The target is a carrier domain-containing protein from Alphaproteobacteria.

Target sequence: MSDIDKGLLEIIKGHAIGLTGEPTRETPIADLGIDSFSIVEIIYEVEEKLGVEVPFNANENPLGNMKTVGDLIDAVKKLAGKE

Starting nanobody (VHH) sequence: QVQLVESGGGLVQPGGSLRLSCAASGFTFEDYEYLSLGWFRQAPGQGLEAVAAIIVIDGETYYADSVKGRFTISRDNSKNTLYLQMNSLRAEDTAVYYCAANIVEGDPDPVYNFYWGQGTLVTVSS

A model of the two together, with the target as the first chain:
Amino acid sequence: MSDIDKGLLEIIKGHAIGLTGEPTRETPIADLGIDSFSIVEIIYEVEEKLGVEVPFNANENPLGNMKTVGDLIDAVKKLAGKE
Amino acid sequence: QVQLVESGGGLVQPGGSLRLSCAASGFTFEDYEYLSLGWFRQAPGQGLEAVAAIIVIDGETYYADSVKGRFTISRDNSKNTLYLQMNSLRAEDTAVYYCAANIVEGDPDPVYNFYWGQGTLVTVSS
């Protein structure tokens, strides 16, 4: 698991409410209590901690068909230009 | 296909007011129990900031501390439209404002989709 992946897991854990234990890539998003406000806050923290700018005006939207924390990590990395 | 179209942005003086609208198509606000709607903004050279959100099923609202008491999120289900009433505007409110929807579907294996519009520019300047 990359250092970026570990950083994203840590950020996501900080936004989870009532989650017991450490989130993994297989953790369902439903367990996090995430809404539209939480998703934006996660993206903001990614920008701050990783020193990147997320281009929200791009024509591509990778934040779809997400079931697990791993899906969310992969989508945010793609939005931020990280693979 | 889901679309969100923002409108109502423009140039306004400090202390003024502006109402943003977000017309949704491809879904209706009444079709989902697990729908959250929100407004986000990005100022030039700044990161993205969550401004306000509403959870459609129970009407609970959330606001960034920087806008509490000045901004009000609301929706009109009959018009399939989300609103942001912005009062007591300040220069630091200058940004592109985006409407967003988090649509959750599926049972027992829910699928999350986060959509946003193209944004509307709000400029607060003397």

All structures and binding effects described here come from computation, not measurement.

## Design 1: positions 57 and 108

For binding to the target, I to A at position 57 together with P to E at position 108 is predicted to be neutral. Neither binder position, in CDR2 and CDR3 respectively, holds a steady target contact before or after. Binder W116 loses a hydrogen bond to the backbone of target F56 at no apparent cost. The starting nanobody remains the parent sequence.

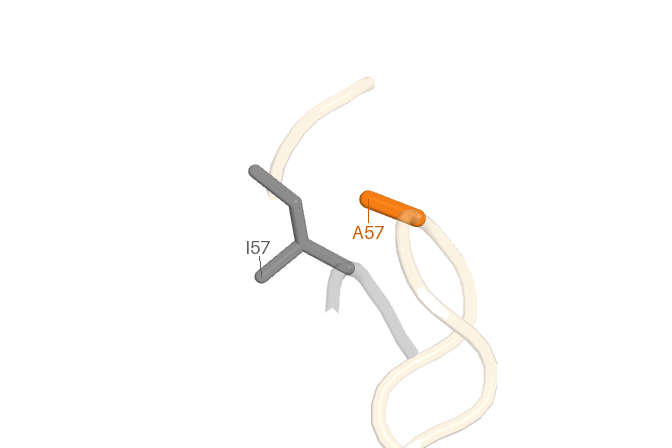
I to A at position 57, with the old side chain gray and the new one orange; target residues, blue in close-ups, are too distant to appear here. The close-ups each come from a single predicted structure, whose polar contacts are dashed; some don't hold up in repeat predictions, and the text doesn't count them.

## Design 2: positions 109 and 112

Substituting D to E at position 109 and Y to W at position 112 makes the nanobody a worse predicted binder. In the parent's CDR3, D109 only grazes target K67, while Y112 rests against target I29, A30 and M66 and forms backbone hydrogen bonds with N65 and M66. The variant cannot be placed reliably on the target. The larger indole may fit poorly, but the two substitutions are not separated, and neither is kept.

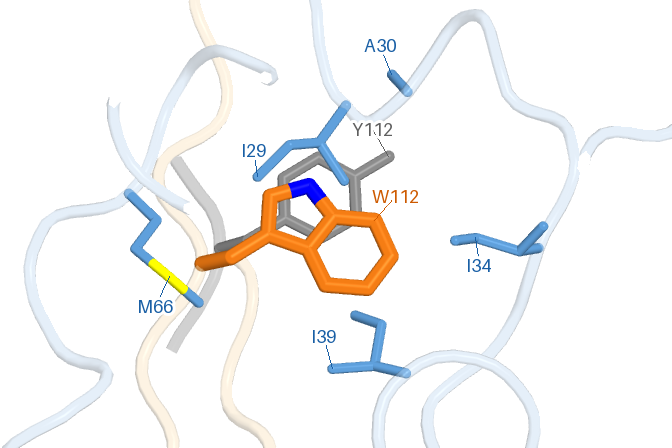
Y to W at position 112, beside target I29, A30, I34, I39 and M66.

## Design 3: position 36

For S to D at position 36, the computed verdict is beneficial. The binder's serine, in CDR1, hydrogen bonds to both the backbone and the side chain of target S36. Aspartate preserves those bonds and adds packing against target D35 and S36. A carboxylate is a strong hydrogen-bond acceptor, which may outweigh having the acidic target D35 nearby. This design becomes the parent sequence.

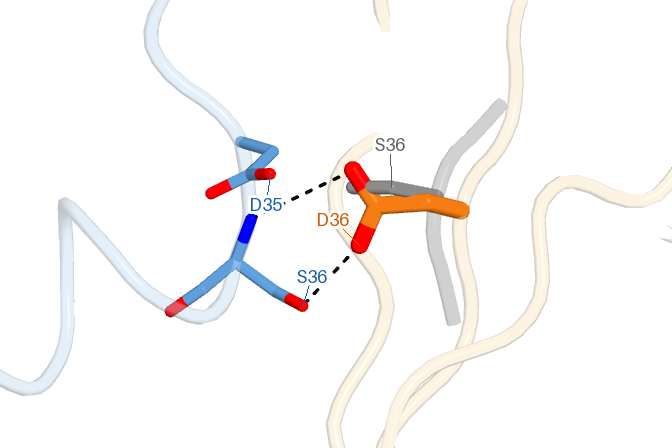
S to D at binder position 36, with target D35 and S36.

## Design 4: position 35

L to Y at position 35 is predicted to be detrimental to binding. Neither side chain at this CDR1 position makes a lasting contact with the target, but binder N102 stops packing against target S36. The cost may therefore be indirect, with the bulkier ring disturbing neighbouring binder residues. L35 stays.

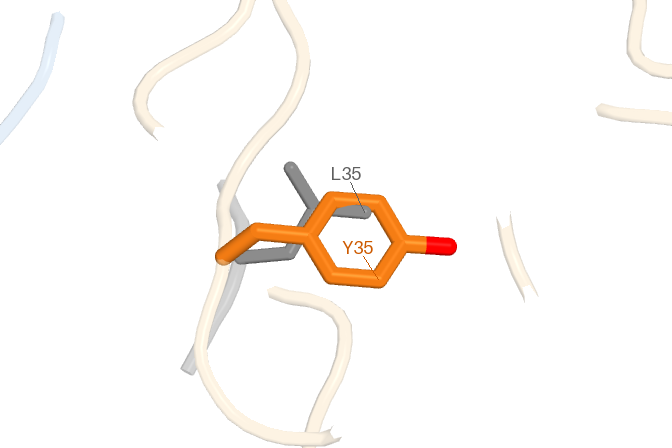
L to Y at position 35, with no target residue near enough to show.

## Design 5: positions 102 and 109

With N to R at position 102 and D to Q at position 109, the nanobody is expected to bind far worse. In CDR3, N102 lies against target S36; arginine instead meets target D35 and hydrogen bonds to the backbone of I34. Binder D36 loses its bond to the target S36 backbone, and binder F114 trades contact with target S36 for M66.

Position 109 only brushes target K67 in either form, so disruption around target S36 by the long arginine is the likelier, though unproven, cause. The parent sequence is unchanged.

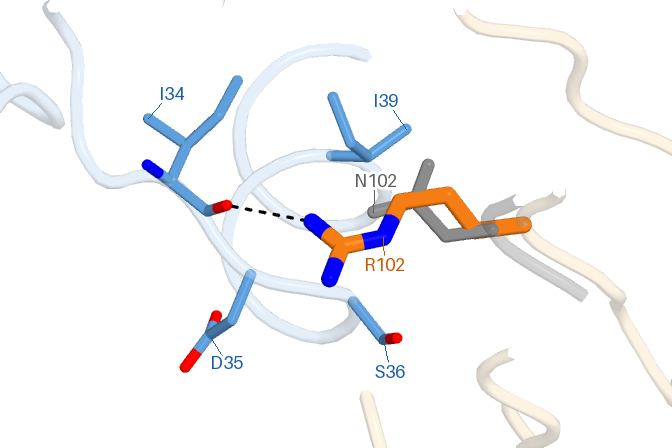
N to R at position 102, near target I34, D35, S36 and I39.

## Design 6: position 112

The predicted verdict on Y to R at position 112 is strongly detrimental. Tyrosine covers target I29, A30 and M66, whereas the arginine variant has no dependable bound arrangement from which to read contacts. This substitution stands alone, so the loss belongs to position 112. A flexible, charged side chain is probably a poor replacement for a ring on this nonpolar patch, and Y112 is retained.

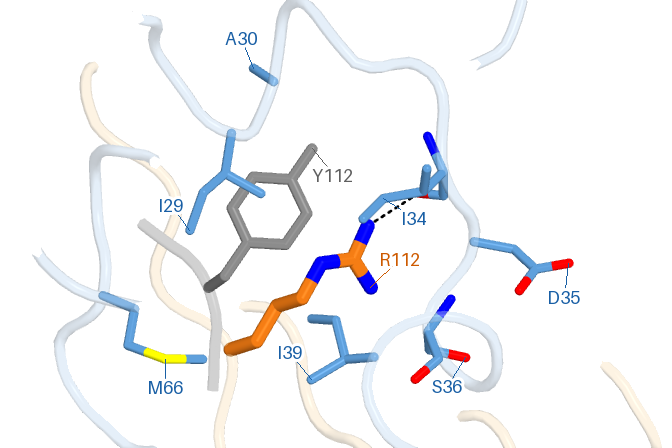
Y to R at position 112, among target residues including I29, A30, D35 and M66.

## Design 7: position 111

For modelled binding, V to I at position 111 is neutral. Both side chains at this CDR3 position sit against target N65 and K67. The site appears to have room for a slightly larger branched residue, but the added carbon finds no new partner. The parent sequence keeps V111.

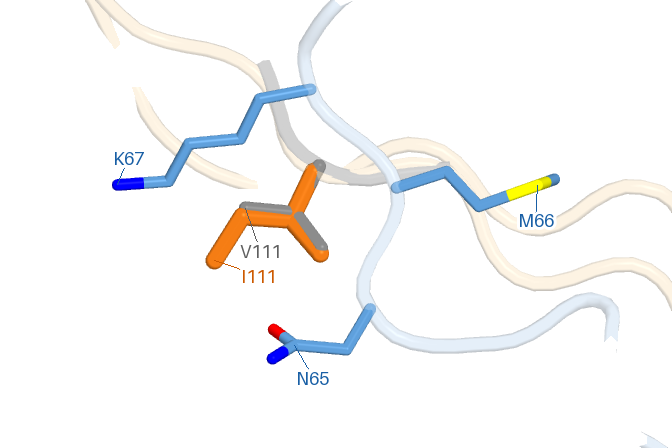
V to I at position 111, alongside target N65, M66 and K67.

## Design 8: positions 36 and 102

Combining D to S at position 36 with N to H at position 102 makes predicted binding worse. The restored serine hydrogen bonds to the side chain of target S36 but lacks aspartate's packing and its bond to the backbone. Binder H102 takes over that backbone bond and touches target S36 as asparagine does, while binder F114 loses contact with it.

Undoing the favourable aspartate could account for the decline, so histidine's own effect is unknown. Neither substitution is carried forward.

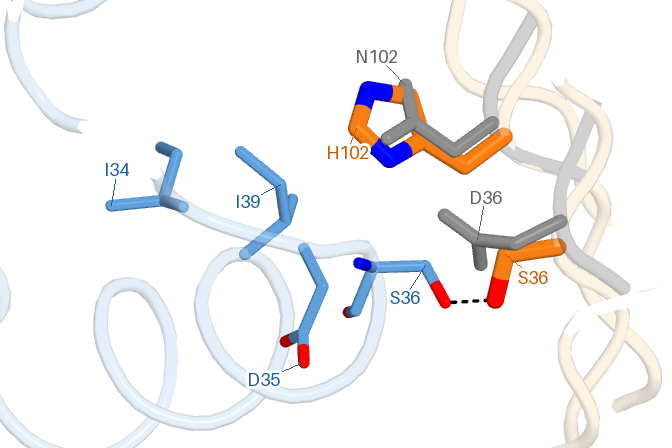
N to H at position 102 and D to S at position 36, with target I34, D35, S36 and I39.

## Design 9: positions 36 and 112

For the variant with D to L at position 36 and Y to M at position 112, the computed verdict is strongly detrimental. No trustworthy complex emerges. Leucine's side chain cannot reproduce aspartate's hydrogen bonds to target S36, and methionine, although nonpolar, lacks the flat ring that covers target I29, A30 and M66. Either loss or both could be responsible, and the parent sequence stands.

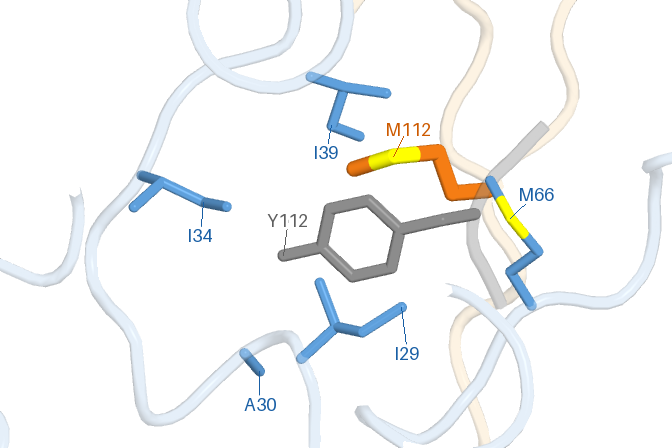
Y to M at position 112, next to target I29, A30, I34, I39 and M66.

## Design 10: position 114

For binding to the target, F to H at position 114 is predicted to be detrimental. Both rings at this CDR3 position touch target S36, I39 and L63, and the backbone hydrogen bonds to target N61 and L63 persist. The contacts thus do not explain the result; a smaller, more polar ring may simply suit I39 and L63 less well. F114 stays.

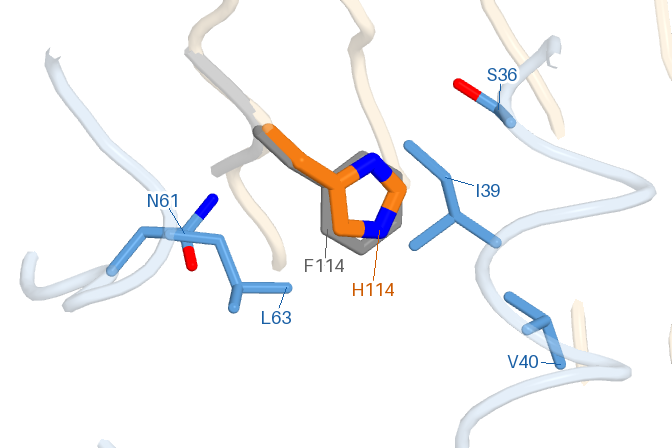
F to H at position 114, with target S36, I39, V40, N61 and L63.

## Design 11: position 114

Substituting F to W at position 114 makes the nanobody bind far worse in the prediction. Its placement on the target becomes uncertain, so tryptophan's contacts are unknown. Phenylalanine fits against target S36, I39 and L63 while its backbone bonds to N61 and L63, and a larger ring may be unable to do both. The substitution is dropped.

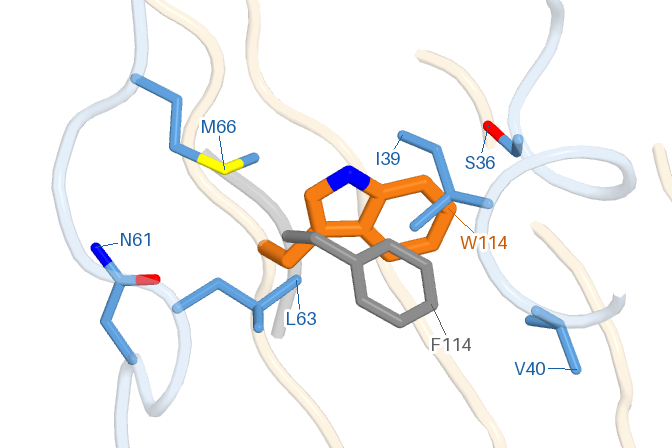
F to W at position 114, among target S36, I39, V40, N61, L63 and M66.

## Design 12: position 112

The modelled verdict on Y to D at position 112 is strongly detrimental. As with arginine, no reliable bound structure results. Aspartate removes the ring from target I29, A30 and M66 and offers a short, charged group instead. Large losses with charges of either sign suggest that this patch needs nonpolar cover. The parent sequence keeps Y112.

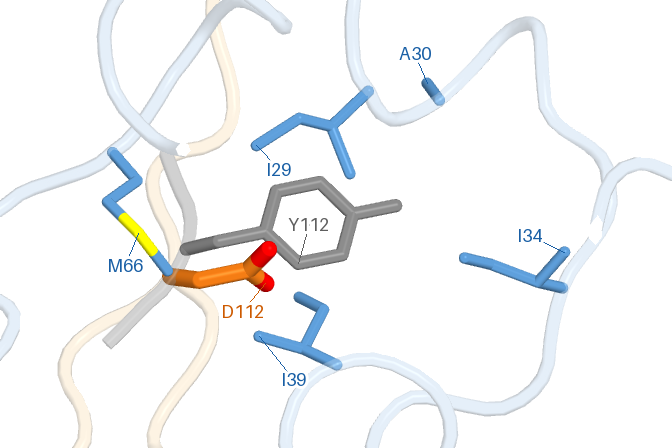
Y to D at position 112, near target I29, A30, I34, I39 and M66.

## Design 13: position 33

E to D at position 33 is predicted to be beneficial for binding. This CDR1 residue keeps its charge, becomes shorter and has no steady target contact in either form. Elsewhere, binder W116 gains a contact with target A58. A subtle change in loop shape or seating is possible, but the contacts give no direct explanation. D33 joins D36 in the parent sequence.

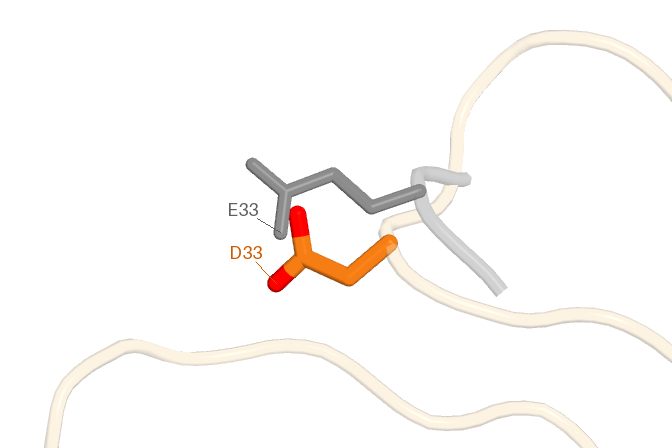
E to D at position 33, with no target residue close enough to draw.

## Design 14: positions 57 and 102

With I to S at position 57 and N to L at position 102, the nanobody is expected to bind better. Position 57 remains without a steady target contact. Where N102 touches only target S36, leucine spans D35, S36 and I39. The gain comes even though binder D36 now sits close to the like charge of target D35 and binder W116 leaves target A58.

Nonpolar contact between leucine and target I39 is a plausible cause, although no design separates it from the serine. Both substitutions enter the parent sequence.

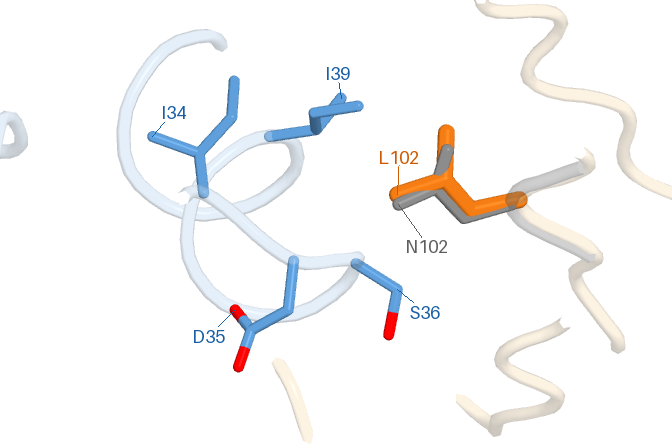
N to L at position 102, beside target I34, D35, S36 and I39.

## Design 15: positions 113 and 114

For N to Q at position 113 paired with F to I at position 114, the predicted verdict is strongly detrimental. In CDR3, Q113 still touches target G64 but lacks asparagine's hydrogen bond to the N65 backbone. I114 keeps target I39 and L63 and gains M66, but gives up the S36 contact and the bond to N61.

The losses spread: binder Q42, L48 and L102 part from target E47, V40 and I39, respectively. This suggests a shift across the interface, which cannot be assigned to either substitution alone. Both are discarded.

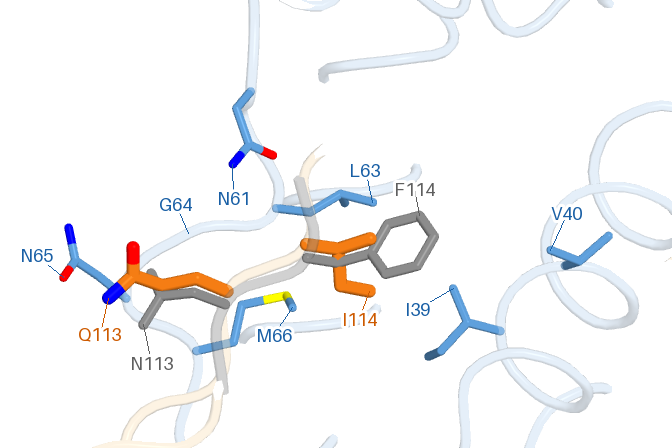
F to I at position 114 and N to Q at position 113, with target residues including I39, N61, L63, G64 and N65.

## Design 16: position 108

For computed binding, P to E at position 108 is neutral, consistent with design 1. Neither residue engages the target steadily. Binder D109 gains packing and a salt bridge with target K67, and binder Q3 reaches target N59, while binder W116 loses target N61. The salt bridge may be worth little in water, or may be offset by that loss. P108 is retained.

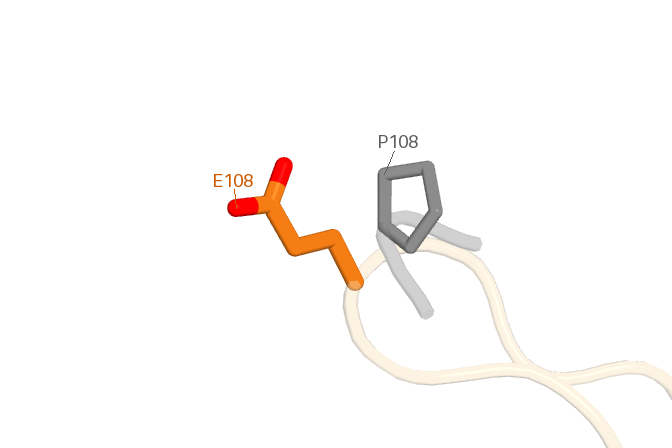
P to E at position 108, too far from the target for any of its residues to appear.

## Design 17: position 102

Substituting L to K at position 102 makes predicted binding far worse. Leucine's packing against target D35, S36 and I39 gives way to glancing contact with I34 and D35, with no salt bridge. Binder Q42 loses its hydrogen bond to target E47, and binder F114 and W116 both lose hold of target N61. Together with the arginine design, this suggests that a long cation fits poorly here despite the nearby acid. L102 stays.

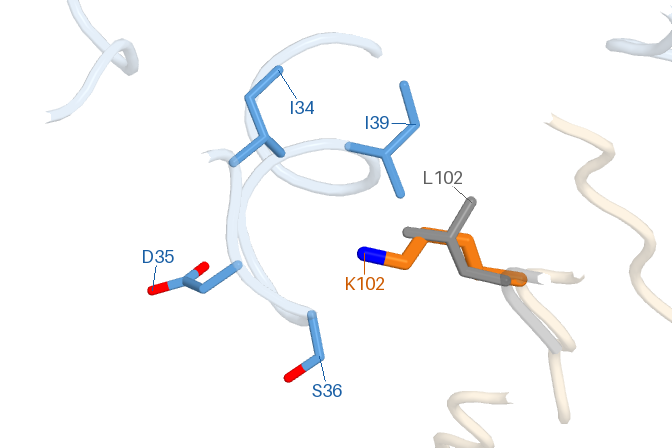
L to K at position 102, with target I34, D35, S36 and I39.

## Design 18: positions 35 and 60

The computed verdict on L to H at position 35 with E to T at position 60 is detrimental. Unlike leucine, H35 reaches target D35, while position 60 in CDR2 has no steady contact either way. Binder D36 is relieved of its close approach to target D35, but hydrogen bonds from binder Q42 to target E47 and binder F114 to target N61 disappear.

As with tyrosine, a ring at position 35 may unsettle its neighbours, though T60 could also contribute. Neither substitution is kept.

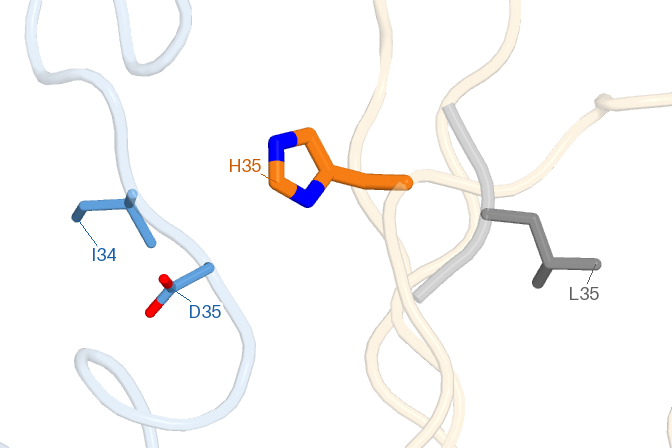
L to H at binder position 35, near target I34 and D35.

## The resulting sequence and what the target favours

Design 14 is the best overall. It carries E to D at position 33, S to D at position 36, I to S at position 57 and N to L at position 102. It is predicted to bind far better than the starting nanobody, with a confidently modelled interface.

Final sequence: QVQLVESGGGLVQPGGSLRLSCAASGFTFEDYDYLDLGWFRQAPGQGLEAVAAIIVSDGETYYADSVKGRFTISRDNSKNTLYLQMNSLRAEDTAVYYCAALIVEGDPDPVYNFYWGQGTLVTVSS

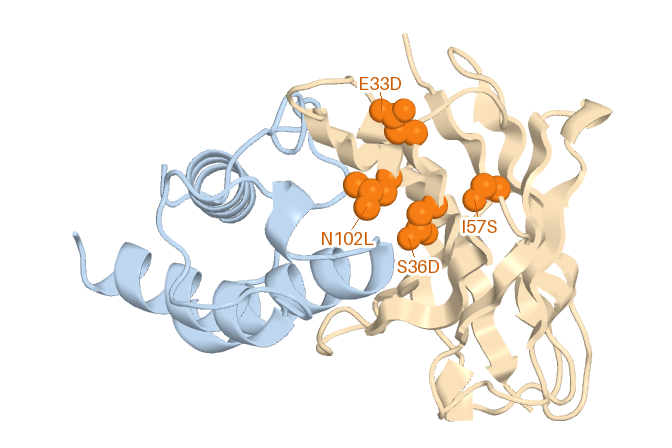
The whole final complex, with the target pale blue, the binder pale orange and the side chains that differ from the start as orange spheres.

The predictions favour a CDR3 that combines closely fitted rings with backbone hydrogen bonds to the target loop from N61 to M66. Binder Y112 covers target I29, A30 and M66, binder N113 bonds to the target N65 backbone, and binder F114 meets target S36, I39 and L63. Every design replacing either ring fares worse, even with another aromatic. Position 111 accepts valine or isoleucine.

Around target S36, the predictions favour aspartate as a hydrogen-bond acceptor at binder position 36 and a medium-sized nonpolar residue, leucine, at 102, whose gain is seen only alongside S57. Away from direct contact, they favour binder D33 and L35.

A largely nonpolar binder surface, never substituted here, supplies most of the rest. Binder F40, L48, A50, A53 and Y98 cover target F37, V40, I43 and F56; binder W116 meets target F56, N61, L63 and L79; and binder Q42 hydrogen bonds to target E47.

The predictions argue against a charge at binder position 112, a larger or more polar ring at 114, a ring at 35, and a long positive side chain at 102, however inviting target D35 looks as a partner.